Researcher: The target is hydrogenase 2 maturation protease, from bacteria.

Target sequence: MATYGILLVGMGNPYRQDDGAGIAVVRRLRPLLQERVECMECTGDLTALMDIWQGYEQVIVIDAMHSGRAAGEVIRFDASERSLPAHVRFSSTHAMGLNETLALAQALNRLPPNLVIYGIEGKHFGEGEGLSAEVAKAVEDVVRYILQELGEGNGDA

Starting binder sequence: SYLERRIAENEAKTRALLAEFFEIYRAAGGPGPLDIPERPEVEEILAKLKIAQRAITRDAKELRALQ

Predicted starting complex, target first:
């Protein structure tokens, strides 16, 4: 029997500057969320993610993107109601990133029932830890958006 | 380094396996989902993808630890 909770996935590489944005979001949310929300950091093995997320009613993924937008812009994408986000490029890791994973999962009918992607436009993707100012602010915004979406920031209903 | 070469080899395998999968998907007539229980070649591709991706993850983690 699958778990019917919420899976929150931060993707990326915290040692590649703004590519750590998704991980940063999850790390900031983890102490704020109730036990029904499972938090996962995904730094590479997206085949494991595709197997895991099918057990959840709601999946929220956060990942850095590089699409020519202004640094720190945030896009919320409801992937459960649409096919592949072909016009949005997410950060790729080792030949298989989120774009390839979504395409594969859709082709196999392995998308979770409710899948939301938060893309954060990055500025710098070189070696080293640390988020640019624009991305650090976007991380704070996404934390707030996710708390609102899950009702955790309201705490009451 | 040998870790870097192994990562590159498994990245190439990953690209080849994804290309093979999407060729099967395209040949099956378009955008609809595949019926996985009736397609053993798809299951084999997925198993090989898992092996390659796990190997990359392990090697990348070890490479980072050496730096």
């Amino acid at each position: 029997m699958a778990t019917y909770g919420i899976l929150l996935v931060g993707m990326g590489n915290p040692y590649r500057q703004d590519d750590g944005a998704g991980i940063a979001v999850v790390r900031r949310l983890r102490p704020l969320l109730q036990e029904r929300v499972e938090c996962m950091e995904c730094t590479g093995d997206l085949t494991a993610l595709m197997d895991i997320w099918q057990g959840y009613e709601q999946v929220i993924v956060i990942d850095a993107m590089h699409s020519g937008r202004a640094a720190g812009e945030v896009i919320r994408f409801d992937a459960s109601e649409r096919s592949l986000p072909a016009h949005v490029r997410f950060s790729s890791t080792h030949a298989m990133g989120l774009n390839e994973t979504l395409a594969l999962a859709q082709a196999l009918n392995r998308l979770p029932p409710n899948l939301v992607i938060y893309g954060i436009e990055g500025k710098h993707f070189g070696e080293g830890e640390g988020l640019s100012a624009e991305v650090a602010k976007a991380v704070e915004d996404v934390v707030r958006y996710i708390l609102q979406e899950l009702g955790e920031g309201n705490g009451d209903a | 380094s040998y870790l870097e070469r192994r990562i590159a080899e498994n990245e190439a395998k990953t690209r080849a396996l994804l290309a093979e999968f999407f060729e099967i998907y395209r040949a099956a007539g378009g955008p609809g989902p595949l019926d996985i229980p009736e397609r053993p070649e798809v299951e084999e591709i997925l198993a090989k993808l898992k092996i390659a991706q796990r190997a990359i993850t392990r090697d990348a983690k070890e490479l980072r630890a050496l730096q």

Modeller: All structures and outcomes here are computed predictions, not measurements, and real binding may differ.

Researcher: The first trial changes the binder by F21Y+K50H. Is that expected to enhance or reduce affinity?

Modeller: It is expected to reduce it greatly. In the starting design, our baseline, F21 on the first helix rests against the target's L104, A107 and L108, while K50 on the second helix touches target T47 and forms a salt bridge with D51. The variant has no reliable placement. A hydroxyl may suit that greasy patch poorly, and histidine is shorter than lysine and mostly uncharged.

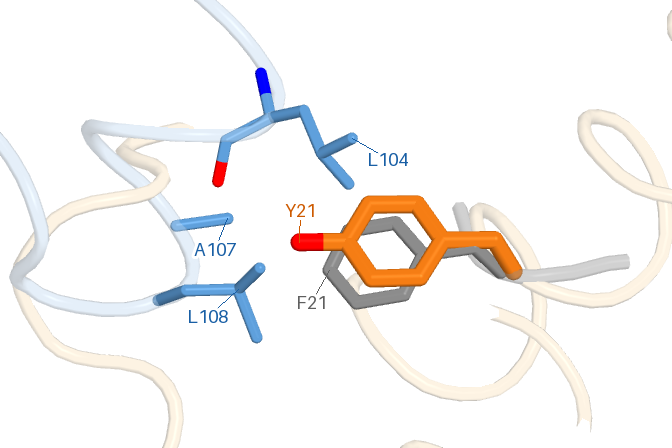
F21Y overlaid on the earlier pose by target L104, A107 and L108, with the old side chain gray, the new one orange and the target blue. Only one of the repeated predictions is pictured each time, with dashes for its possible hydrogen bonds; the description keeps to bonds found in a majority of the models.

Researcher: Does L18S+L34F leave binding intact?

Modeller: No, predicted binding is severely impaired, and the binder sits differently. L18, on the first helix, covered target M96 and E100, whereas the small serine only grazes T47 and L104. Loop residue L34 made a backbone hydrogen bond with target A107; the phenylalanine instead meets A79, R82, Q106 and L111. Lost hydrophobic cover or added loop bulk could be responsible.

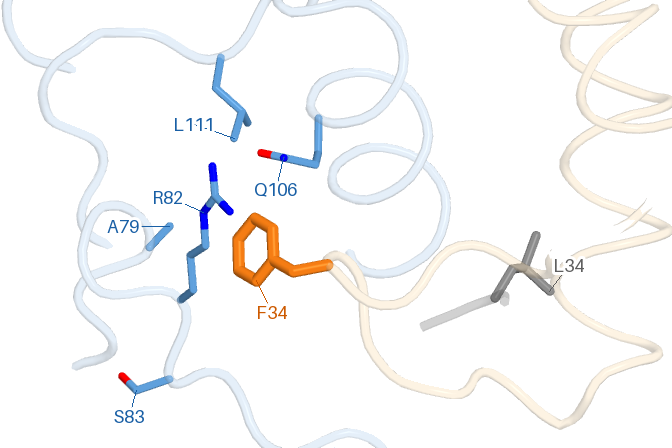
L34F near target A79, R82, S83, Q106 and L111, with the old binder overlaid on the new pose.

Researcher: With F22Y+D35S, would the complex be more or less stable?

Modeller: More stable, by prediction, so both changes enter the baseline. On the first helix, F22 lay against target A103 and L104, and Y22 lies against E100 and A103. Binder F21 trades target L108 for A103, and binder L34 now leans on A107. Tyrosine plausibly suits the polar edge of this patch. Loop position 35 has no lasting target contact either way, but its contribution cannot be separated out.

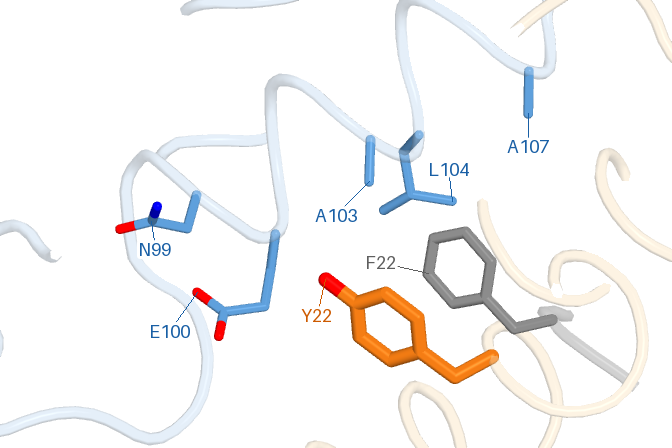
F22Y beside target N99, E100, A103, L104 and A107.

Researcher: Should E43D+K50E raise or lower affinity?

Modeller: It is expected to lower it sharply. E43, on the second helix, lay against target L108 and paired with R110; the shorter aspartate loses that salt bridge and hardly reaches L108. E50 still touches target T47, but puts a negative charge beside D51, the lysine's former partner. Repulsion there probably adds to the loss.

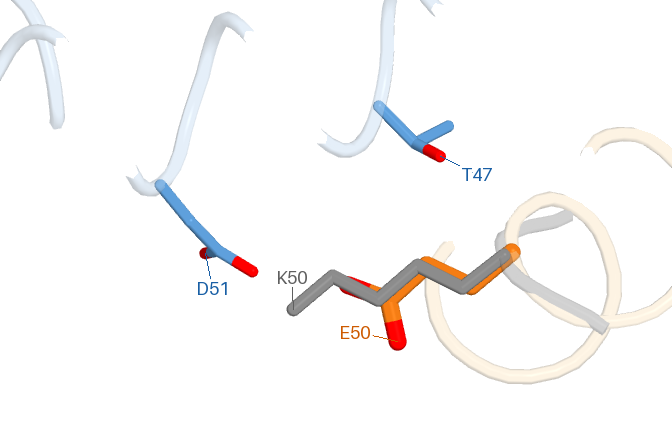
K50E with target T47 and D51.

Researcher: Does binding survive F21G+R39M?

Modeller: No, it is predicted to suffer badly, with no dependable bound arrangement. Glycine removes the ring that covered target A103, L104 and A107, and tends to loosen helices. R39, early in the second helix, touched target L108 and hydrogen-bonded to its backbone, a bond methionine's side chain cannot donate.

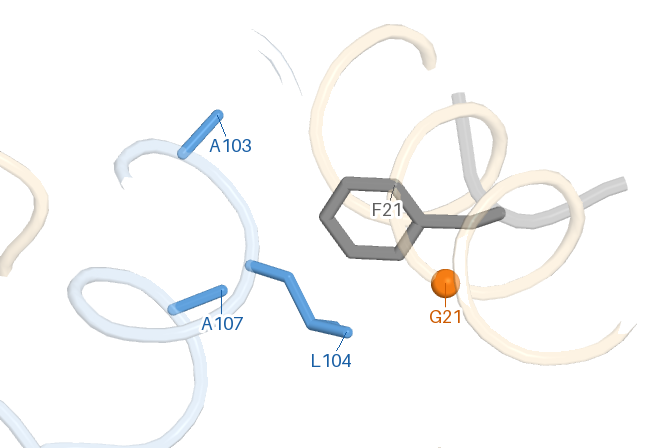
F21G with target A103, L104 and A107.

Researcher: Would F21E+E43R make the complex more or less stable?

Modeller: Much less stable in the prediction, which again finds no convincing placement. Glutamate brings a charge to where F21 met the nonpolar target residues A103, L104 and A107. Arginine replaces the acidic partner of target R110 with a like charge. Either could be damaging.

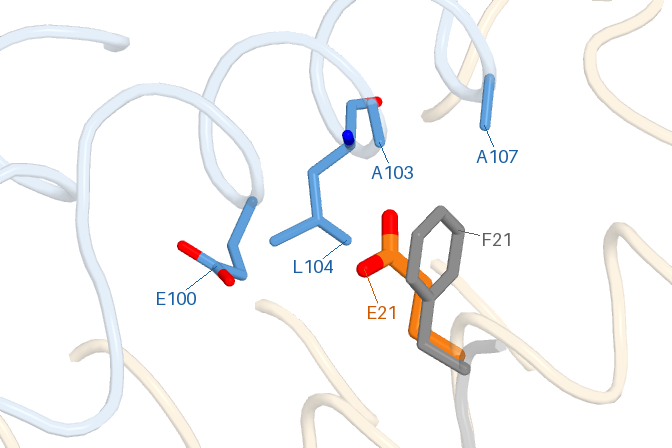
F21E overlaid on the earlier pose by target E100, A103, L104 and A107.

Researcher: What is Y22F+K50F expected to do to affinity?

Modeller: Reduce it substantially. F22 returns to target A103 and L104, leaving E100, and the binder's F21 and L34 lose their packing on A103 and A107 respectively. F50 keeps target T47 but cannot pair with D51. Both changes remove a polar group near a target acid, which may explain the loss.

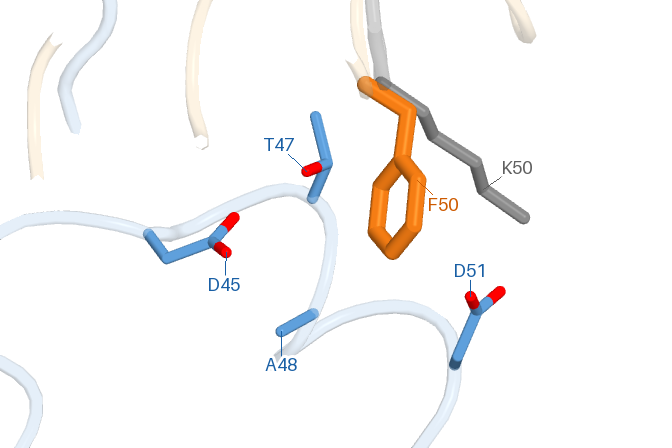
K50F among target D45, T47, A48 and D51.

Researcher: Does L34V+E43D preserve binding?

Modeller: No, predicted binding weakens. L34 rested on target A107, while the shorter valine just brushes Q106 and A107. D43 keeps the salt bridge to target R110 this time but gives up L108. Binder I36 picks up A107, apparently without making up for the shortened side chains.

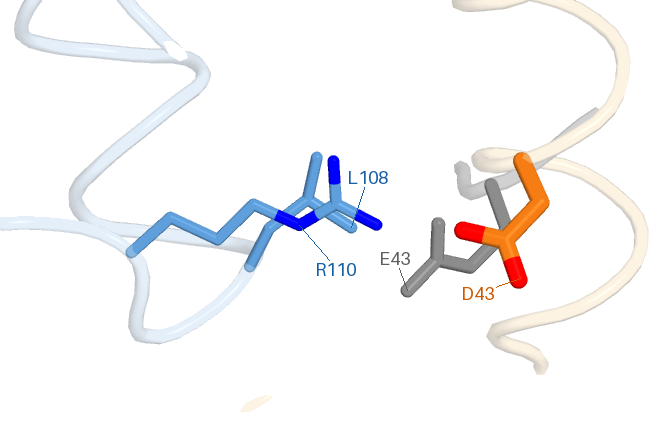
E43D with target L108 and R110.

Researcher: How stable would the complex be with F21P+R39E?

Modeller: Far less stable, as modelled. P21 retains target A107 but loses A103 and L104, and proline can distort a helix. E39 loses arginine's hold on target L108 and finds no stable substitute. Every replacement of F21 has fared badly, though always alongside another change.

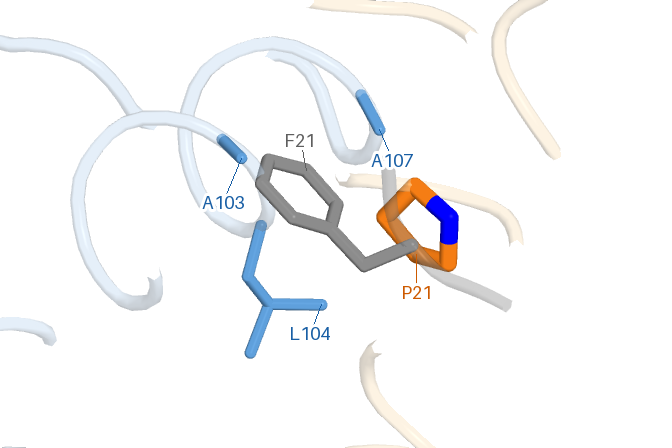
F21P by target A103, L104 and A107, with the old binder overlaid on the new pose.

Researcher: Is R15E+L46D expected to enhance or reduce affinity?

Modeller: It is expected to do neither, so the baseline stays. Position 15, on the first helix, touches target A95 with either charge. L46, on the second helix, contacted target T47 and L108; D46 contacts L104 and L108 and forms a salt bridge with R110. That pairing may offset the cost of putting an acid among leucines.

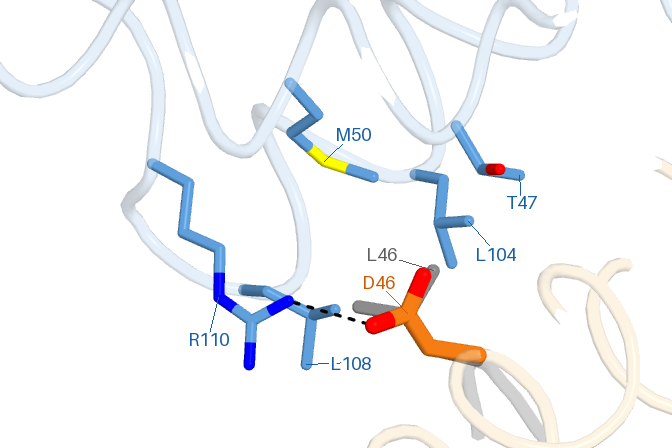
L46D among target T47, M50, L104, L108 and R110.

Researcher: Does E11Q+L34R leave binding intact?

Modeller: Yes, predicted binding is essentially untouched, and neither change is kept. E11, on the first helix, hydrogen-bonded to target H94 and the A95 backbone; Q11 bonds to the T93 backbone and touches A95. R34 swaps packing on target A107 for a backbone hydrogen bond to Q106, while binder I36 takes over at A107. The new contacts seem to compensate for the old.

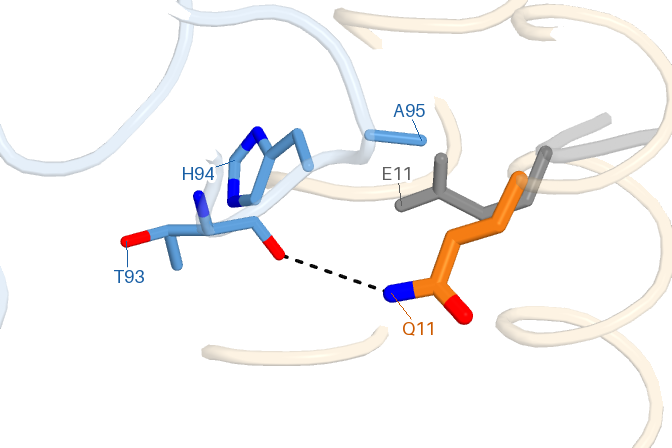
E11Q with target T93, H94 and A95.

Researcher: Would A27R+A60D give a more or less stable complex?

Modeller: A more stable one is predicted, and both changes join the baseline. Neither alanine had a consistent target contact. R27, on the first helix, still has none, and D60, on the second, only skims target H94. Binder Q53 gains a hydrogen bond to the H94 backbone and I56 settles against that residue, while E11 loses its bond to A95. Similar shifts appeared in poorer variants, so the contacts don't explain the gain.

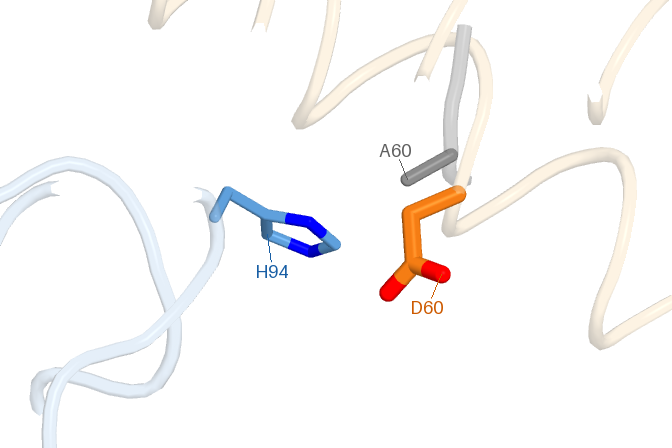
A60D near target H94.

Researcher: Which way should E11K+Y22W move affinity?

Modeller: It is expected to fall. K11 touches target H94 and A95 but lacks glutamate's hydrogen bond to H94, although binder T57 gains one. W22 leaves target E100 to cover A103, L104 and A107. Binder F21 shifts from A103 to L108, which binder V42 and E43 no longer touch. The larger ring may be displacing its neighbours.

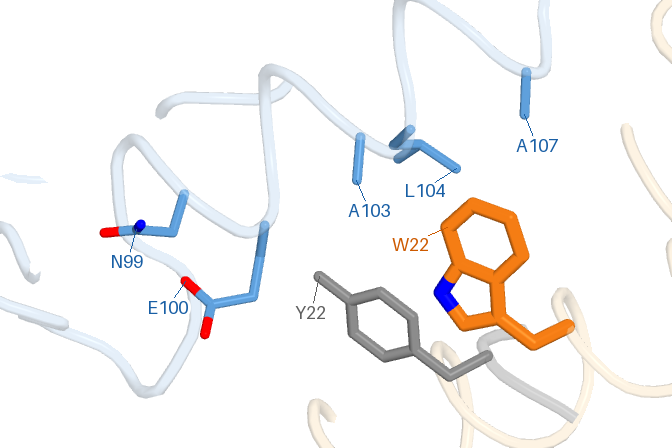
Y22W beside target N99, E100, A103, L104 and A107.

Researcher: Does binding hold up with K50Y+I56N?

Modeller: No, the prediction shows it impaired. Y50 keeps target T47 but forfeits the salt bridge to D51. On the second helix, I56 lay against target H94, and asparagine makes no lasting contact. The hydrogen bonds from binder E11 and Q53 to H94 also disappear, so both sites plausibly contribute.

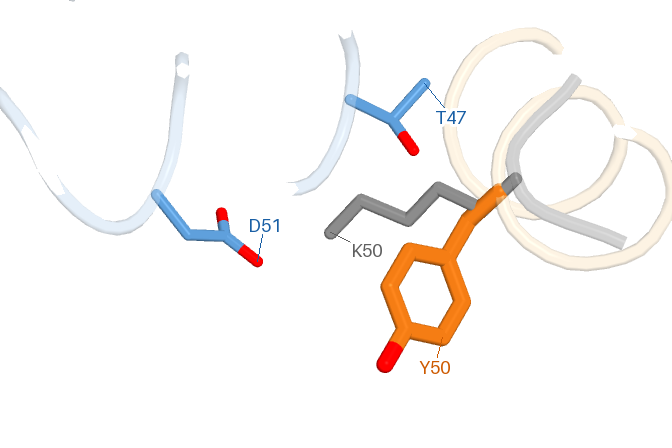
K50Y with target T47 and D51.

Researcher: With E43Y+I56D, is the complex more or less stable?

Modeller: Less stable, according to the prediction. Y43 still touches target L108 but has no charge to pair with R110. D56 stays against target H94, though with less nonpolar surface than isoleucine, and binder Q53 moves its hydrogen bond from the backbone of H94 to that of target L46. The missing salt bridge is one likely cost.

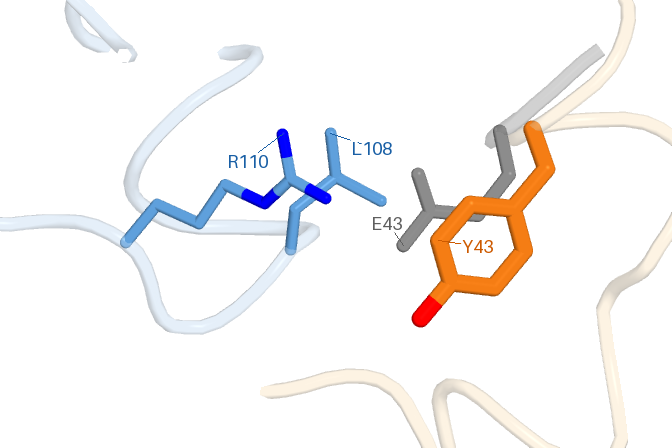
E43Y with target L108 and R110.

Researcher: Is Y22F+I56F expected to strengthen or weaken binding?

Modeller: It is expected to weaken it greatly. F22 keeps target A103 but loses E100, while F56 touches H94 as isoleucine did. Binder F21 again slides from A103 to L108, and binder V42 and E43 lose L108. Both reversals of Y22 have done poorly, which suggests its hydroxyl matters, though neither isolates it.

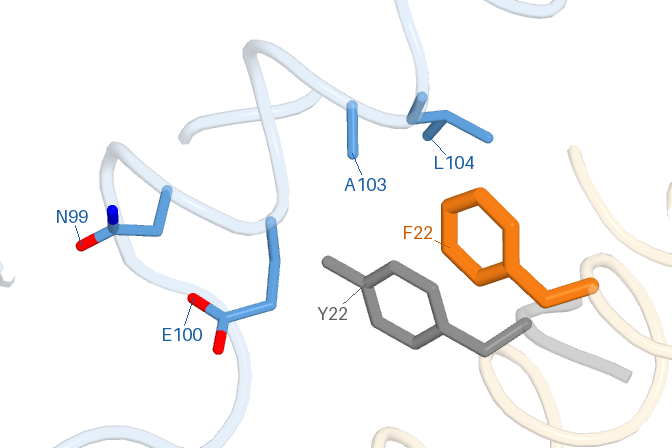
Y22F beside target N99, E100, A103 and L104.

Researcher: Does V42P+Q53N leave binding intact?

Modeller: No, predicted binding drops steeply. P42 touches target L108 as valine did, but may strain the second helix. Q53 lay against target M96 and bonded to the H94 backbone; asparagine, a carbon shorter, only skims G44 through T47 and M96. Binder Y22 also loses target E100 and A103, suggesting a wider disturbance.

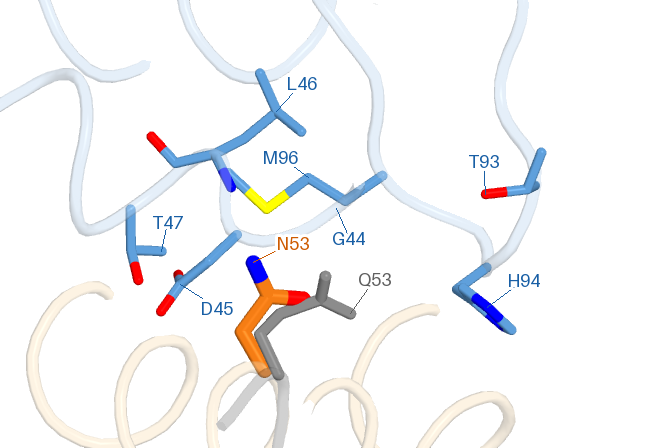
Q53N among target G44, D45, L46, T47, T93, H94 and M96.

Researcher: Would Y25L+R64K make the complex more or less stable?

Modeller: About equally stable in the prediction, so the baseline stands. Y25, on the first helix, covered target A103 and A107, while leucine hardly reaches A107, which suggests this ring is dispensable. Position 64, late in the second helix, has no persistent target contact with either residue.

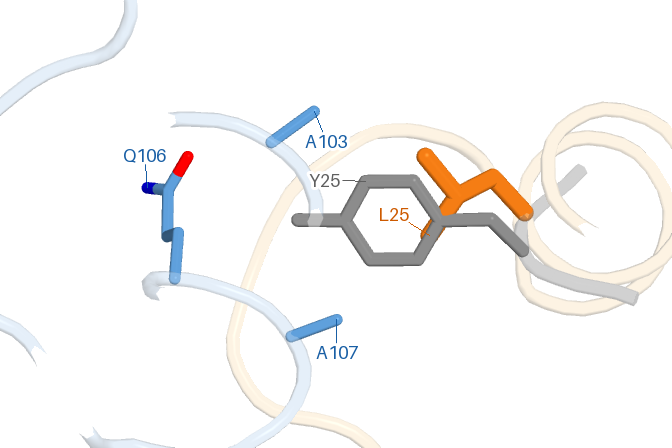
Y25L with target A103, Q106 and A107.

Researcher: Which design comes out best overall?

Modeller: The one carrying F22Y+D35S+A27R+A60D. It is predicted to bind better than the starting design, and its interface is modelled with confidence.

Final binder sequence: SYLERRIAENEAKTRALLAEFYEIYRRAGGPGPLSIPERPEVEEILAKLKIAQRAITRDDKELRALQ

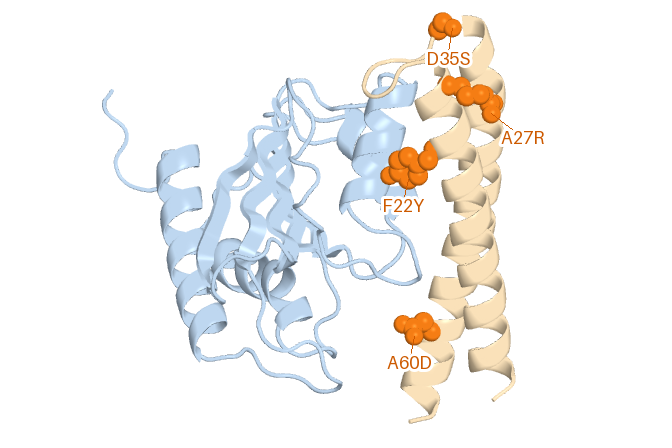
The final complex, with the target pale blue, the binder pale orange and side chains that differ from the start as orange spheres.

Researcher: What does this target want from a binder?

Modeller: With changes always paired, the lessons for single positions are inferences. The predictions favor hydrophobic cover over the target helix bearing A103, L104, A107 and L108, with phenylalanine at binder position 21, tyrosine at 22 reaching target E100, and leucine at 18 over M96.

Around that patch, they favor binder R39 bonding to the target's L108 backbone, E43 pairing with R110, and K50 pairing with D51. At the target's H94 loop, they favor a hydrogen-bonding residue such as glutamate at binder position 11, the reach of glutamine at 53, and isoleucine at 56. Binder positions 15, 25, 46 and 64 look more tolerant, and 34 accepts arginine, although its valine and phenylalanine variants fared poorly.

The predictions argue against replacing binder F21, putting proline or glycine in the contacting helices, shortening the side chains at 43 and 53, and removing or reversing the charges that face target D51 and R110.